# Side-chain changes in a nanobody directed at a SinR family protein

The site on this SinR family protein from Alphaproteobacteria posed a problem of mixed chemistry. Its helices and adjoining loops presented aliphatic and aromatic side chains among acidic and basic ones, so a binder had to cover nonpolar surface while accommodating charges of both signs.

The target sequence, possibly a single domain of the protein, was: MATYIIGYDLNREGANYSARNKALTDRIKELFPTYWHHLDSTWLVVSSYTAVQIRDDLGRFLDNNDELFVGTVGAPAAWKGFSQRGSSWLKSHL

The starting binder, a 114-residue nanobody, was: QVQLVESGGGLVQAEGSLRLSCLVSGDISGIYIIGWYRQAPGKQREFVARIFSNDAKYYADSVRGRFTISKDNSKKTLYLQMGSLQPEDTAVYYCRLDSLGDYWGQGTQVTVSS

Computed backbone of the complex, before any changes:
């Protein structure tokens, strides 16, 4: 099990942005029931999948103008401005 | 290409049990979700159970506690153990694989008599 940061940039001027965003976010929730989403295009997830497996799966929802990053994340870490629930999640999984 | 073949359906008395199998042919790499759906006459196809490549399992509320999904990676086979069957479980049961494509089997009939 590892905690991953998933960061993406979806081209808002491309066709079907709203549908692609929904498909991507629905897929993240489907694959990772233990997730944190308190930034616009950044998720933290807990998974036994590899970063390559996550990238390849989520990459199917992206077009040529989109970007995706998947990497492990852990302490030391710092944050500011999140809710108590968001901060508690980070304390428990980083 | 991936192909899915279901088996194990049949006629069973209420409160009885059946075990469905789904044989997966072809190569699967990466993350996948494989599971069971069912369609009763005149109704839309509905989710029954699914298992992820990392062995996480999910069930529809109507079958939780009665059905058990499992897989055997060495035999490339998905199973659905169905217990405490009721007439409402009568349907065609389909195997579905969500991988680098969306694949469906041809279905196997389950009929639960009262």
């Amino acid at each position: 099990m590892a905690t991953y940061i998933i960061g993406y940039d979806l081209n808002r001027e491309g066709a079907n942005y709203s549908a692609r965003n929904k498909a991507l976010t629905d897929r993240i929730k489907e694959l990772f029931p233990t997730y944190w989403h308190h930034l616009d295009s950044t998720w933290l997830v807990v998974s036994s999948y590899t970063a390559v497996q996550i990238r390849d799966d989520l990459g199917r929802f992206l077009d040529n103008n989109d970007e995706l990053f998947v990497g492990t994340v852990g302490a030391p870490a710092a944050w500011k401005g999140f809710s108590q629930r968001g901060s508690s999640w980070l304390k428990s999984h980083l | 290409q991936v192909q899915l073949v279901e088996s194990g359906g049949g006629l069973v008395q209420a409160e009885g049990s059946l075990r469905l199998s789904c044989l997966v042919s072809g190569d699967i790499s990466g993350i996948y979700i494989i599971g069971w759906y069912r369609q009763a006459p005149g109704k839309q196809r509905e989710f029954v159970a699914r298992i992820f490549s990392n062995d996480a399992k999910y069930y529809a509320d109507s079958v939780r506690g009665r059905f058990t999904i499992s897989k055997d990676n060495s035999k490339k086979t998905l199973y659905l153990q169905m217990g405490s069957l009721q007439p409402e479980d009568t349907a065609v049961y389909y195997c579905r694989l969500d991988s680098l494509g969306d694949y469906w089997g041809q279905g196997t009939q389950v009929t639960v008599s009262s």

Residues were numbered sequentially along each chain, without an antibody numbering scheme. All structures and effects on binding were computed, and are best read as plausible estimates that no experiment has checked. Each variant was made from the working design, the highest-ranked binder up to that point, and compared with it.

In the starting model, binder Ile31 in CDR1 lay against target Leu31, Tyr49, Gln53, Ile54 and Asp57, and binder Ile33 against target Glu30. CDR2 approached target Glu30, Leu31 and Tyr49, while CDR3 reached target Arg27 and Arg60.

(1) Ile31Met in CDR1, together with Phe52His in CDR2, ranked lower. Binder Ile31 had occupied the largely nonpolar patch around target Leu31, Tyr49 and Ile54, and binder Phe52 had rested on target Glu30 and Leu31. The variant could not be placed with confidence, so its contacts were unknown. A more flexible methionine or a more polar histidine may have suited this surface less well.

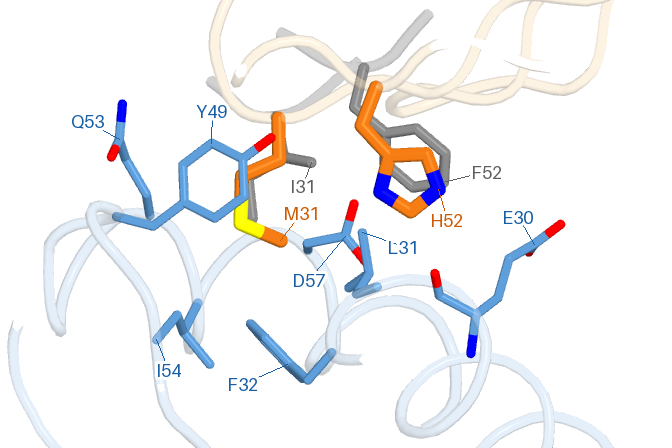
Ile31Met and Phe52His near target Glu30, Leu31, Tyr49 and Ile54, with old side chains in gray, new ones in orange and target residues in blue. The close-ups each come from a single predicted structure, whose polar contacts are dashed; the text goes by what most predictions agree on, which may be fewer bonds.

(2) Gly101Glu in CDR3 was predicted to be deleterious. The glycine had only grazed target Arg60. A carboxylate might have paired with that arginine, but no reliable pose emerged, and the slight original contact did not explain the loss.

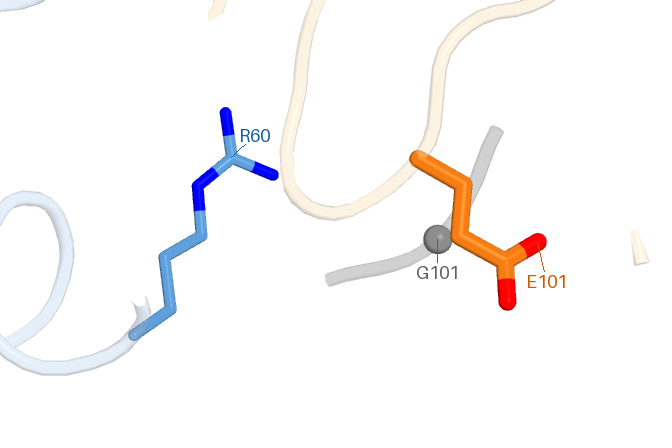
Gly101Glu beside target Arg60.

(3) With Leu100Arg in CDR3, computed binding went down. The leucine had made marginal contact with target Arg60, and the variant's placement was uncertain. The change brought a positive charge near another, although whether this mattered could not be established.

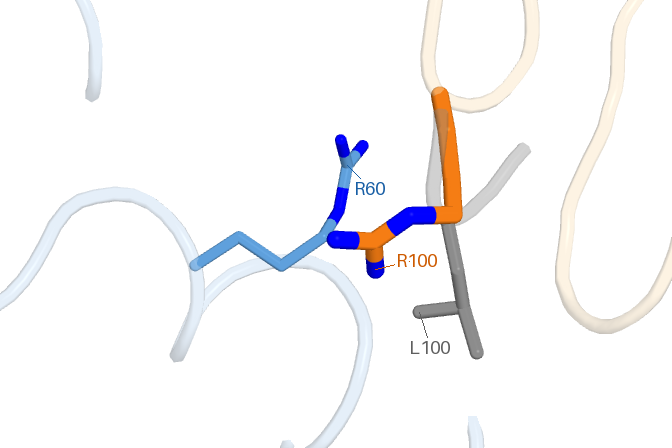
Leu100Arg beside target Arg60.

(4) Phe52Leu gave a predicted loss. It kept this CDR2 position hydrophobic but removed the ring that had lain against target Glu30 and Leu31. No dependable complex was obtained; in this setting, the smaller side chain may have covered too little surface.

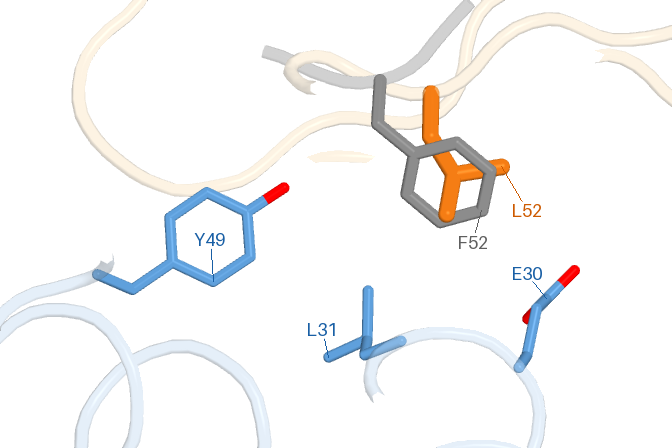
Phe52Leu with target Glu30, Leu31 and Tyr49.

(5) The combination of Ile31Val, Arg50Met, Phe52His and Asn54Arg ranked lower. It shortened the central isoleucine of CDR1, replaced the nonpolar ring at binder position 52, and put a long cation where binder Asn54 had met target Tyr49. Binder Arg50 had no consistent contact at this stage. With the pose unresolved, no single change could be blamed.

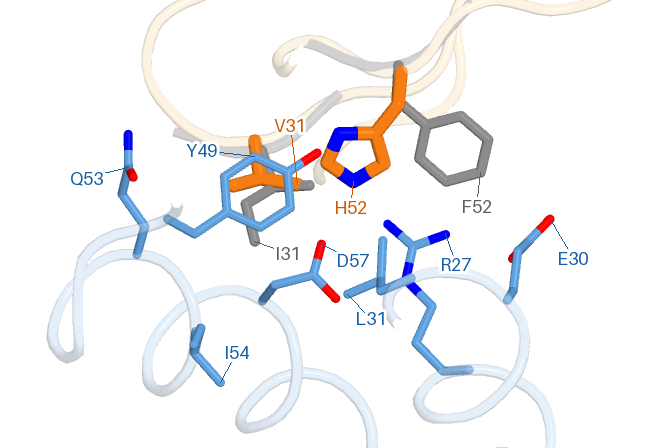
Ile31Val and Phe52His laid onto the earlier design's pose, near target Glu30, Leu31, Tyr49 and Ile54.

(6) When Gly30Ser, Arg50Tyr, Ser53Ala and Asp98Glu were introduced together, the modelled interface deteriorated. Binder Gly30 had merely brushed target Gln53. Alanine, however, lacked the hydroxyl with which binder Ser53 could hydrogen-bond to target Tyr49, and glutamate lengthened the CDR3 acid that had formed a salt bridge with target Arg27. Either might have mattered, but the variant had no trustworthy pose in which to check.

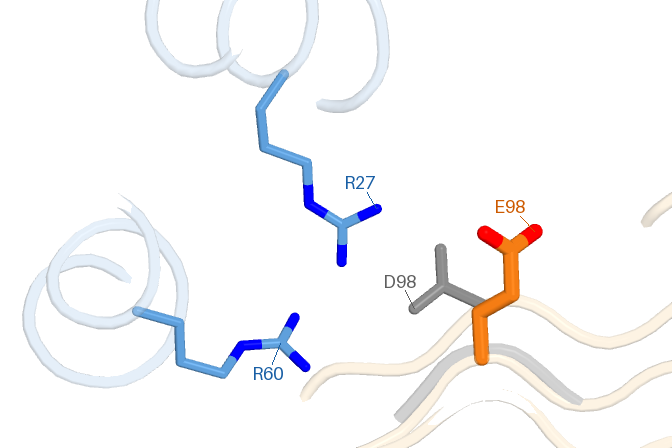
Asp98Glu laid onto the earlier design's pose, with target Arg27 and Arg60.

(7) Leu100Phe with Gly101Ala was predicted to be deleterious. Both changes added bulk to CDR3 at positions that had scarcely reached target Arg60. The variant was not confidently positioned, and such peripheral contacts offered little explanation.

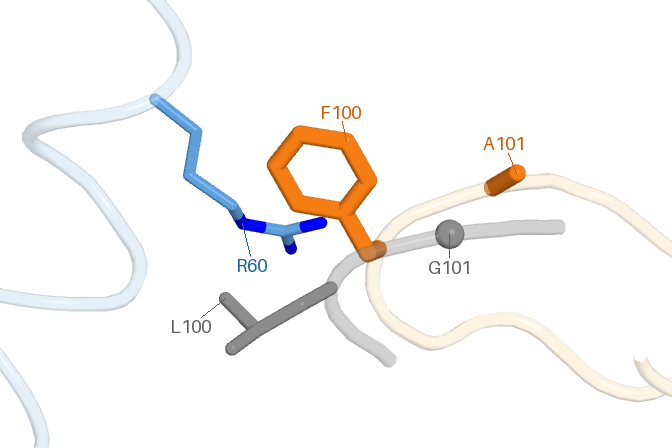
Leu100Phe and Gly101Ala beside target Arg60.

(8) Tyr58Lys in CDR2 ranked higher and became the working design. The tyrosine had lightly touched target Pro33, whereas the lysine made no persistent contact. Elsewhere, binder Arg50 gained a salt bridge with target Glu30, and binder Asp98 now paired with target Arg60 as well as Arg27. The benefit therefore seemed indirect, perhaps reflecting a small adjustment in how the nanobody sat on the helices.

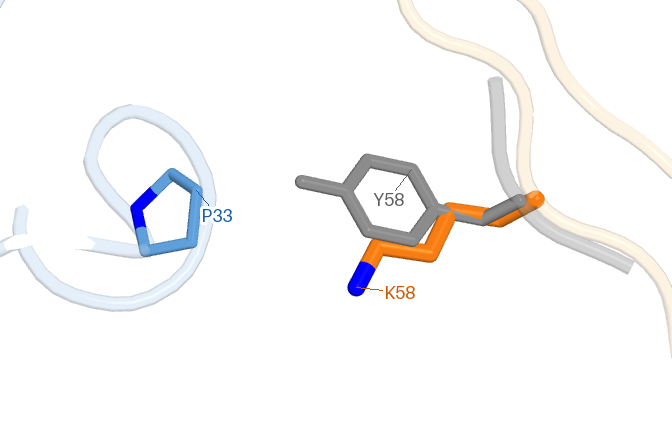
Tyr58Lys near target Pro33.

(9) Ser53Gly, Asn54Phe, Asp98Gly and Ser99Val together produced a large predicted loss. In CDR2 they removed both polar side chains facing target Tyr49. In CDR3 they deleted the carboxylate that bridged target Arg27 and Arg60, and replaced a serine linked to Arg60 by a backbone hydrogen bond. No credible pose remained, plausibly because two polar anchoring regions were disturbed at once.

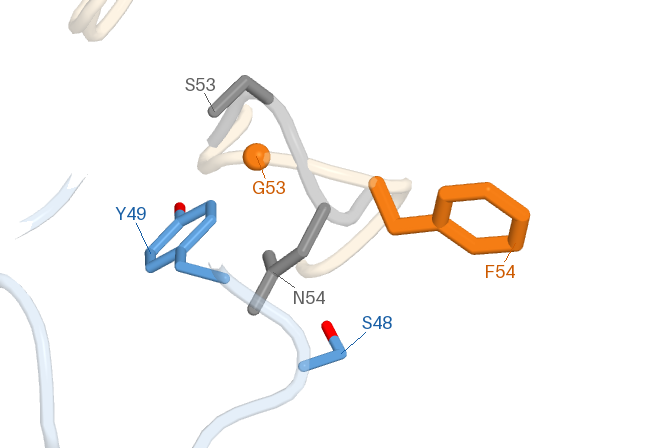
Asn54Phe and Ser53Gly laid onto the earlier design's pose, with target Ser48 and Tyr49.

(10) Asp98Gly alone ranked far lower, again without a settled pose. The aspartate had formed salt bridges with target Arg27 and Arg60, despite lying close to the like charge of target Glu30. Glycine offered neither arginine a partner and may also have loosened CDR3. This single change suggested that the aspartate's attractions far outweighed the nearby repulsion.

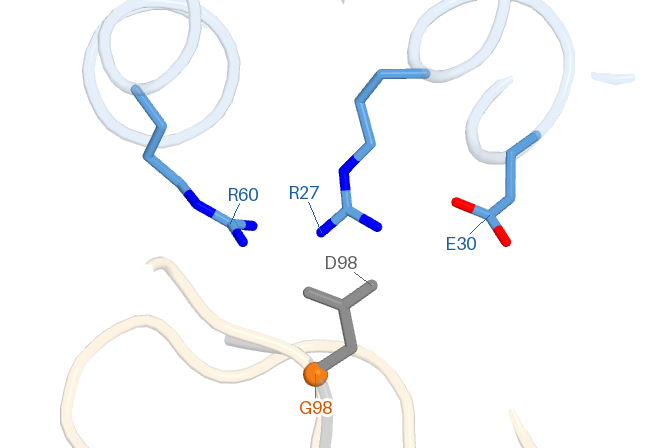
Asp98Gly laid onto the earlier design's pose, with target Arg27, Glu30 and Arg60.

(11) With Ile33Pro and Ser53Thr, computed binding fell sharply. Binder Ile33 had leaned on target Glu30, and binder Ser53 had hydrogen-bonded to target Tyr49. Proline could have distorted the CDR1 backbone, while threonine kept a hydroxyl but added a methyl group beside it. The variant's orientation was uncertain, and the two effects could not be separated.

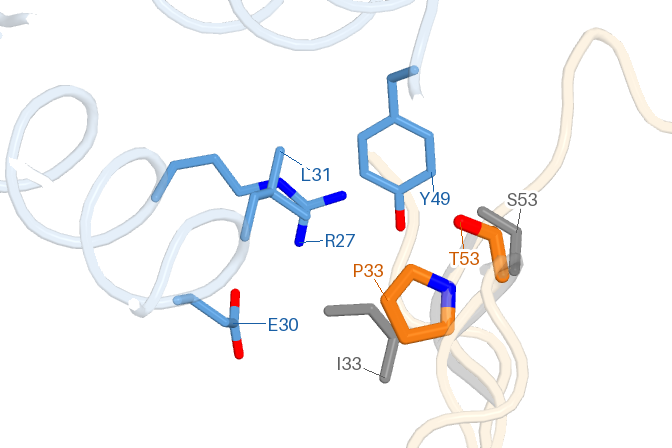
Ile33Pro and Ser53Thr laid onto the earlier design's pose, with target Arg27, Glu30, Leu31 and Tyr49.

(12) The set Gly30Asp, Asp98Asn, Ser99Leu and Gly101Leu was predicted to be strongly deleterious and yielded no reliable complex. Asparagine preserved the size of binder Asp98 but not the charge that had engaged target Arg27 and Arg60. This agreed with a need for an acid there, although the new charge near target Gln53 and the two leucines near Arg60 could also have contributed.

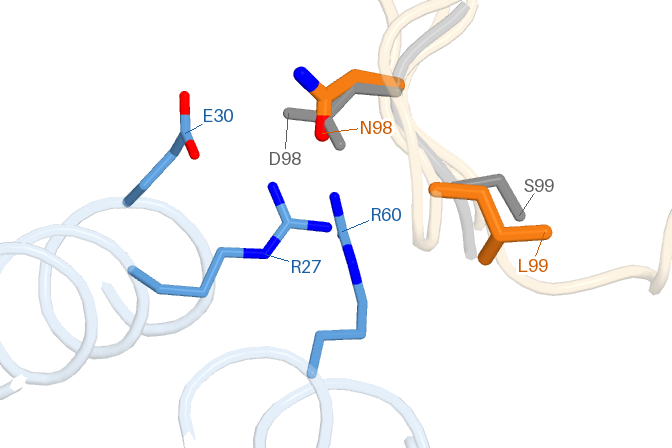
Asp98Asn and Ser99Leu laid onto the earlier design's pose, with target Arg27, Glu30 and Arg60.

(13) Phe52Leu combined with Leu100Arg gave a predicted gain, and both were carried forward. Each new side chain made lighter contact than its predecessor: binder Leu52 skimmed target Glu30, Leu31 and Tyr49, and binder Arg100 only grazed target Arg60, against which the leucine had by then been packed. Meanwhile, binder Ile33 gained contact with target Arg27, and binder Asp98 no longer lay close to target Glu30. That rearrangement may have supplied the benefit. Each change had ranked lower alone in the starting design, so their value apparently depended on each other, on Tyr58Lys, or on both.

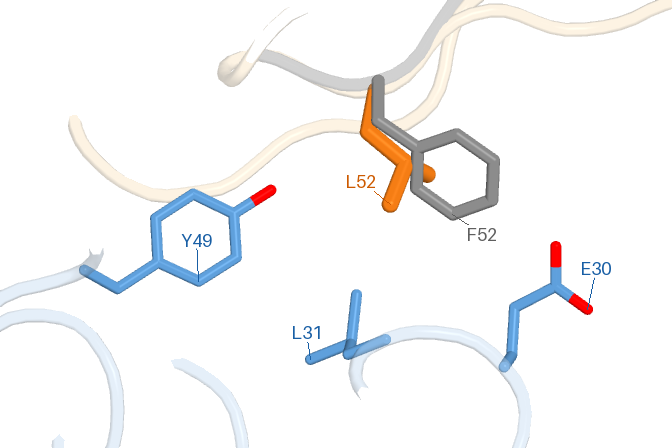
Phe52Leu with target Glu30, Leu31 and Tyr49.

(14) Ser29Phe in CDR1, paired with Gly101Glu, made the modelled interface deteriorate markedly. Neither original residue had a steady contact with the target in the working design, and the variant could not be confidently placed. The contacts left this result unexplained.

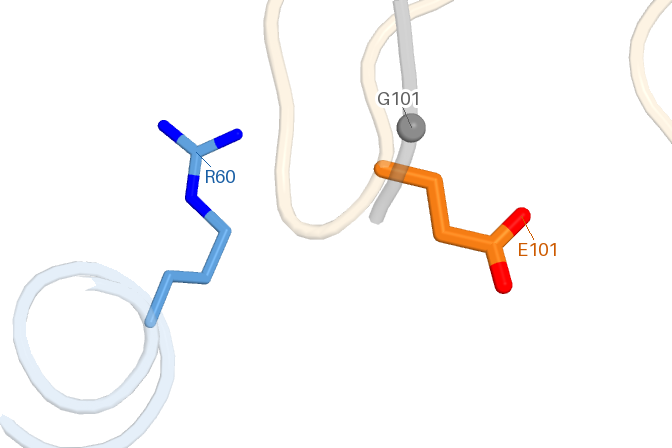
Gly101Glu beside target Arg60.

(15) Ser99Trp with Gly101Glu was predicted to be beneficial, and the pair entered the working design. The backbone hydrogen bond between binder Ser99 and target Arg60 gave way to a light touch from the tryptophan, and binder Glu101 just reached the same arginine without forming a salt bridge. An aromatic ring and an acid are both reasonable neighbours for a guanidinium group, but these contacts were too slight to account for the gain. Gly101Glu had appeared in two lower-ranked variants, so its effect seemed to depend on the surrounding sequence.

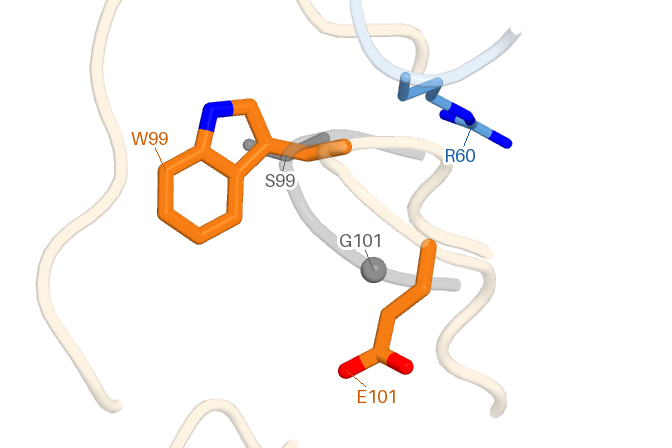
Ser99Trp and Gly101Glu beside target Arg60.

(16) With Ile28Val, Ser29Phe and Ile34Leu in CDR1 and Ala56Asn in CDR2, computed binding went up, and all four were retained. The CDR1 positions had no lasting target contact before or after, and binder Asn56 gained only a glancing one with target Pro33. However, binder Arg50 acquired a hydrogen bond to the backbone of target Glu30, and binder Asn54 formed hydrogen bonds with target Ser48 and Tyr49. The changes may have repositioned the loops so that existing polar groups met their partners, though none could be credited individually.

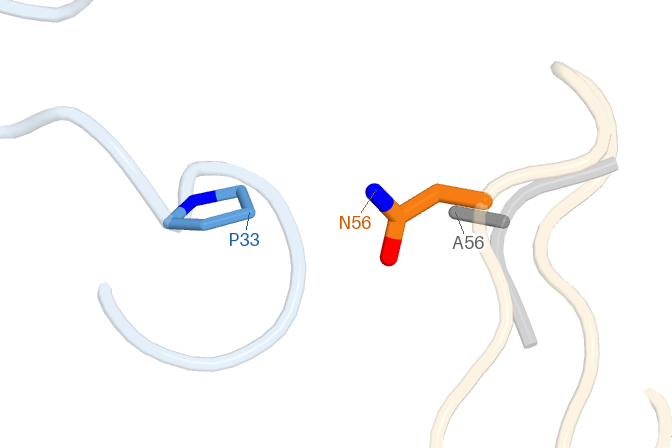
Ala56Asn near target Pro33.

(17) Ser53Tyr ranked far lower and was not kept. The serine had hydrogen-bonded to target Tyr49. Tyrosine also carried a hydroxyl, but at the far end of a bulky ring, probably out of position for the same bond and liable to crowd the site. No confident placement was available to confirm this.

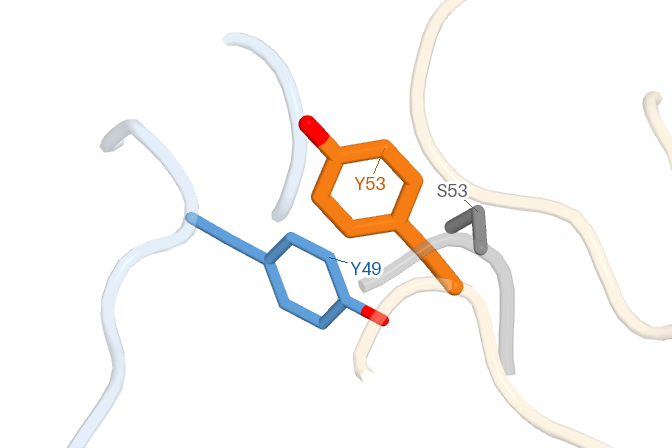
Ser53Tyr beside target Tyr49.

The best design overall was variant 16, which ranked far higher than the start and had a moderately confident predicted interface. It carried Ile28Val, Ser29Phe, Ile34Leu, Phe52Leu, Ala56Asn, Tyr58Lys, Ser99Trp, Leu100Arg and Gly101Glu.

Its sequence was: QVQLVESGGGLVQAEGSLRLSCLVSGDVFGIYILGWYRQAPGKQREFVARILSNDNKKYADSVRGRFTISKDNSKKTLYLQMGSLQPEDTAVYYCRLDWREDYWGQGTQVTVSS

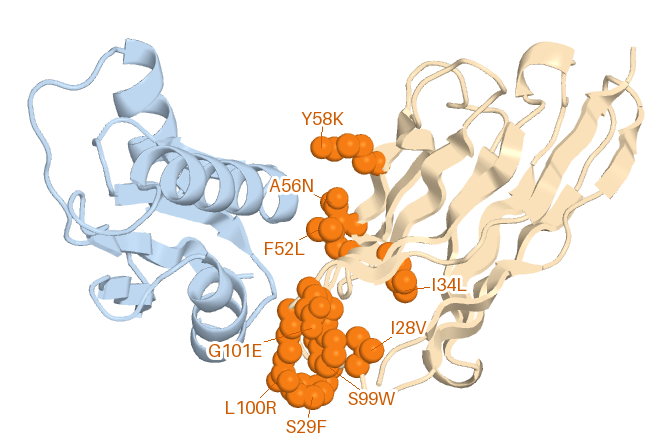
The whole final complex, with the target in pale blue, the binder in pale orange and side chains that differ from the start as orange spheres.

Taken together, the predictions favoured a compact hydrophobic centre bordered by well-placed polar groups. In the final model, binder Ile31 covered the patch around target Leu31, Tyr49 and Ile54, binder Ile33 lay against target Arg27, Glu30 and Leu31, and binder Leu52 added contact with target Leu31. Around this centre, the site was best matched by an aspartate at binder position 98 for target Arg27 and Arg60, an arginine at 50 for target Glu30, a small hydroxyl side chain at 53 for target Tyr49, and an asparagine at 54 for target Ser48 and Tyr49. Binder Arg100 contributed a backbone hydrogen bond to target Arg60, which implied no particular need for its charge.

The predictions argued most clearly against removing the carboxylate of binder Asp98 or putting a bulky ring in place of Ser53. Replacements of binder Ile31, Ile33, Arg50 and Asn54 also accompanied predicted losses, but only in combinations. The favoured course was to preserve these anchors and vary the positions around them, judging each change in its current sequence context and by its effect on the whole interface.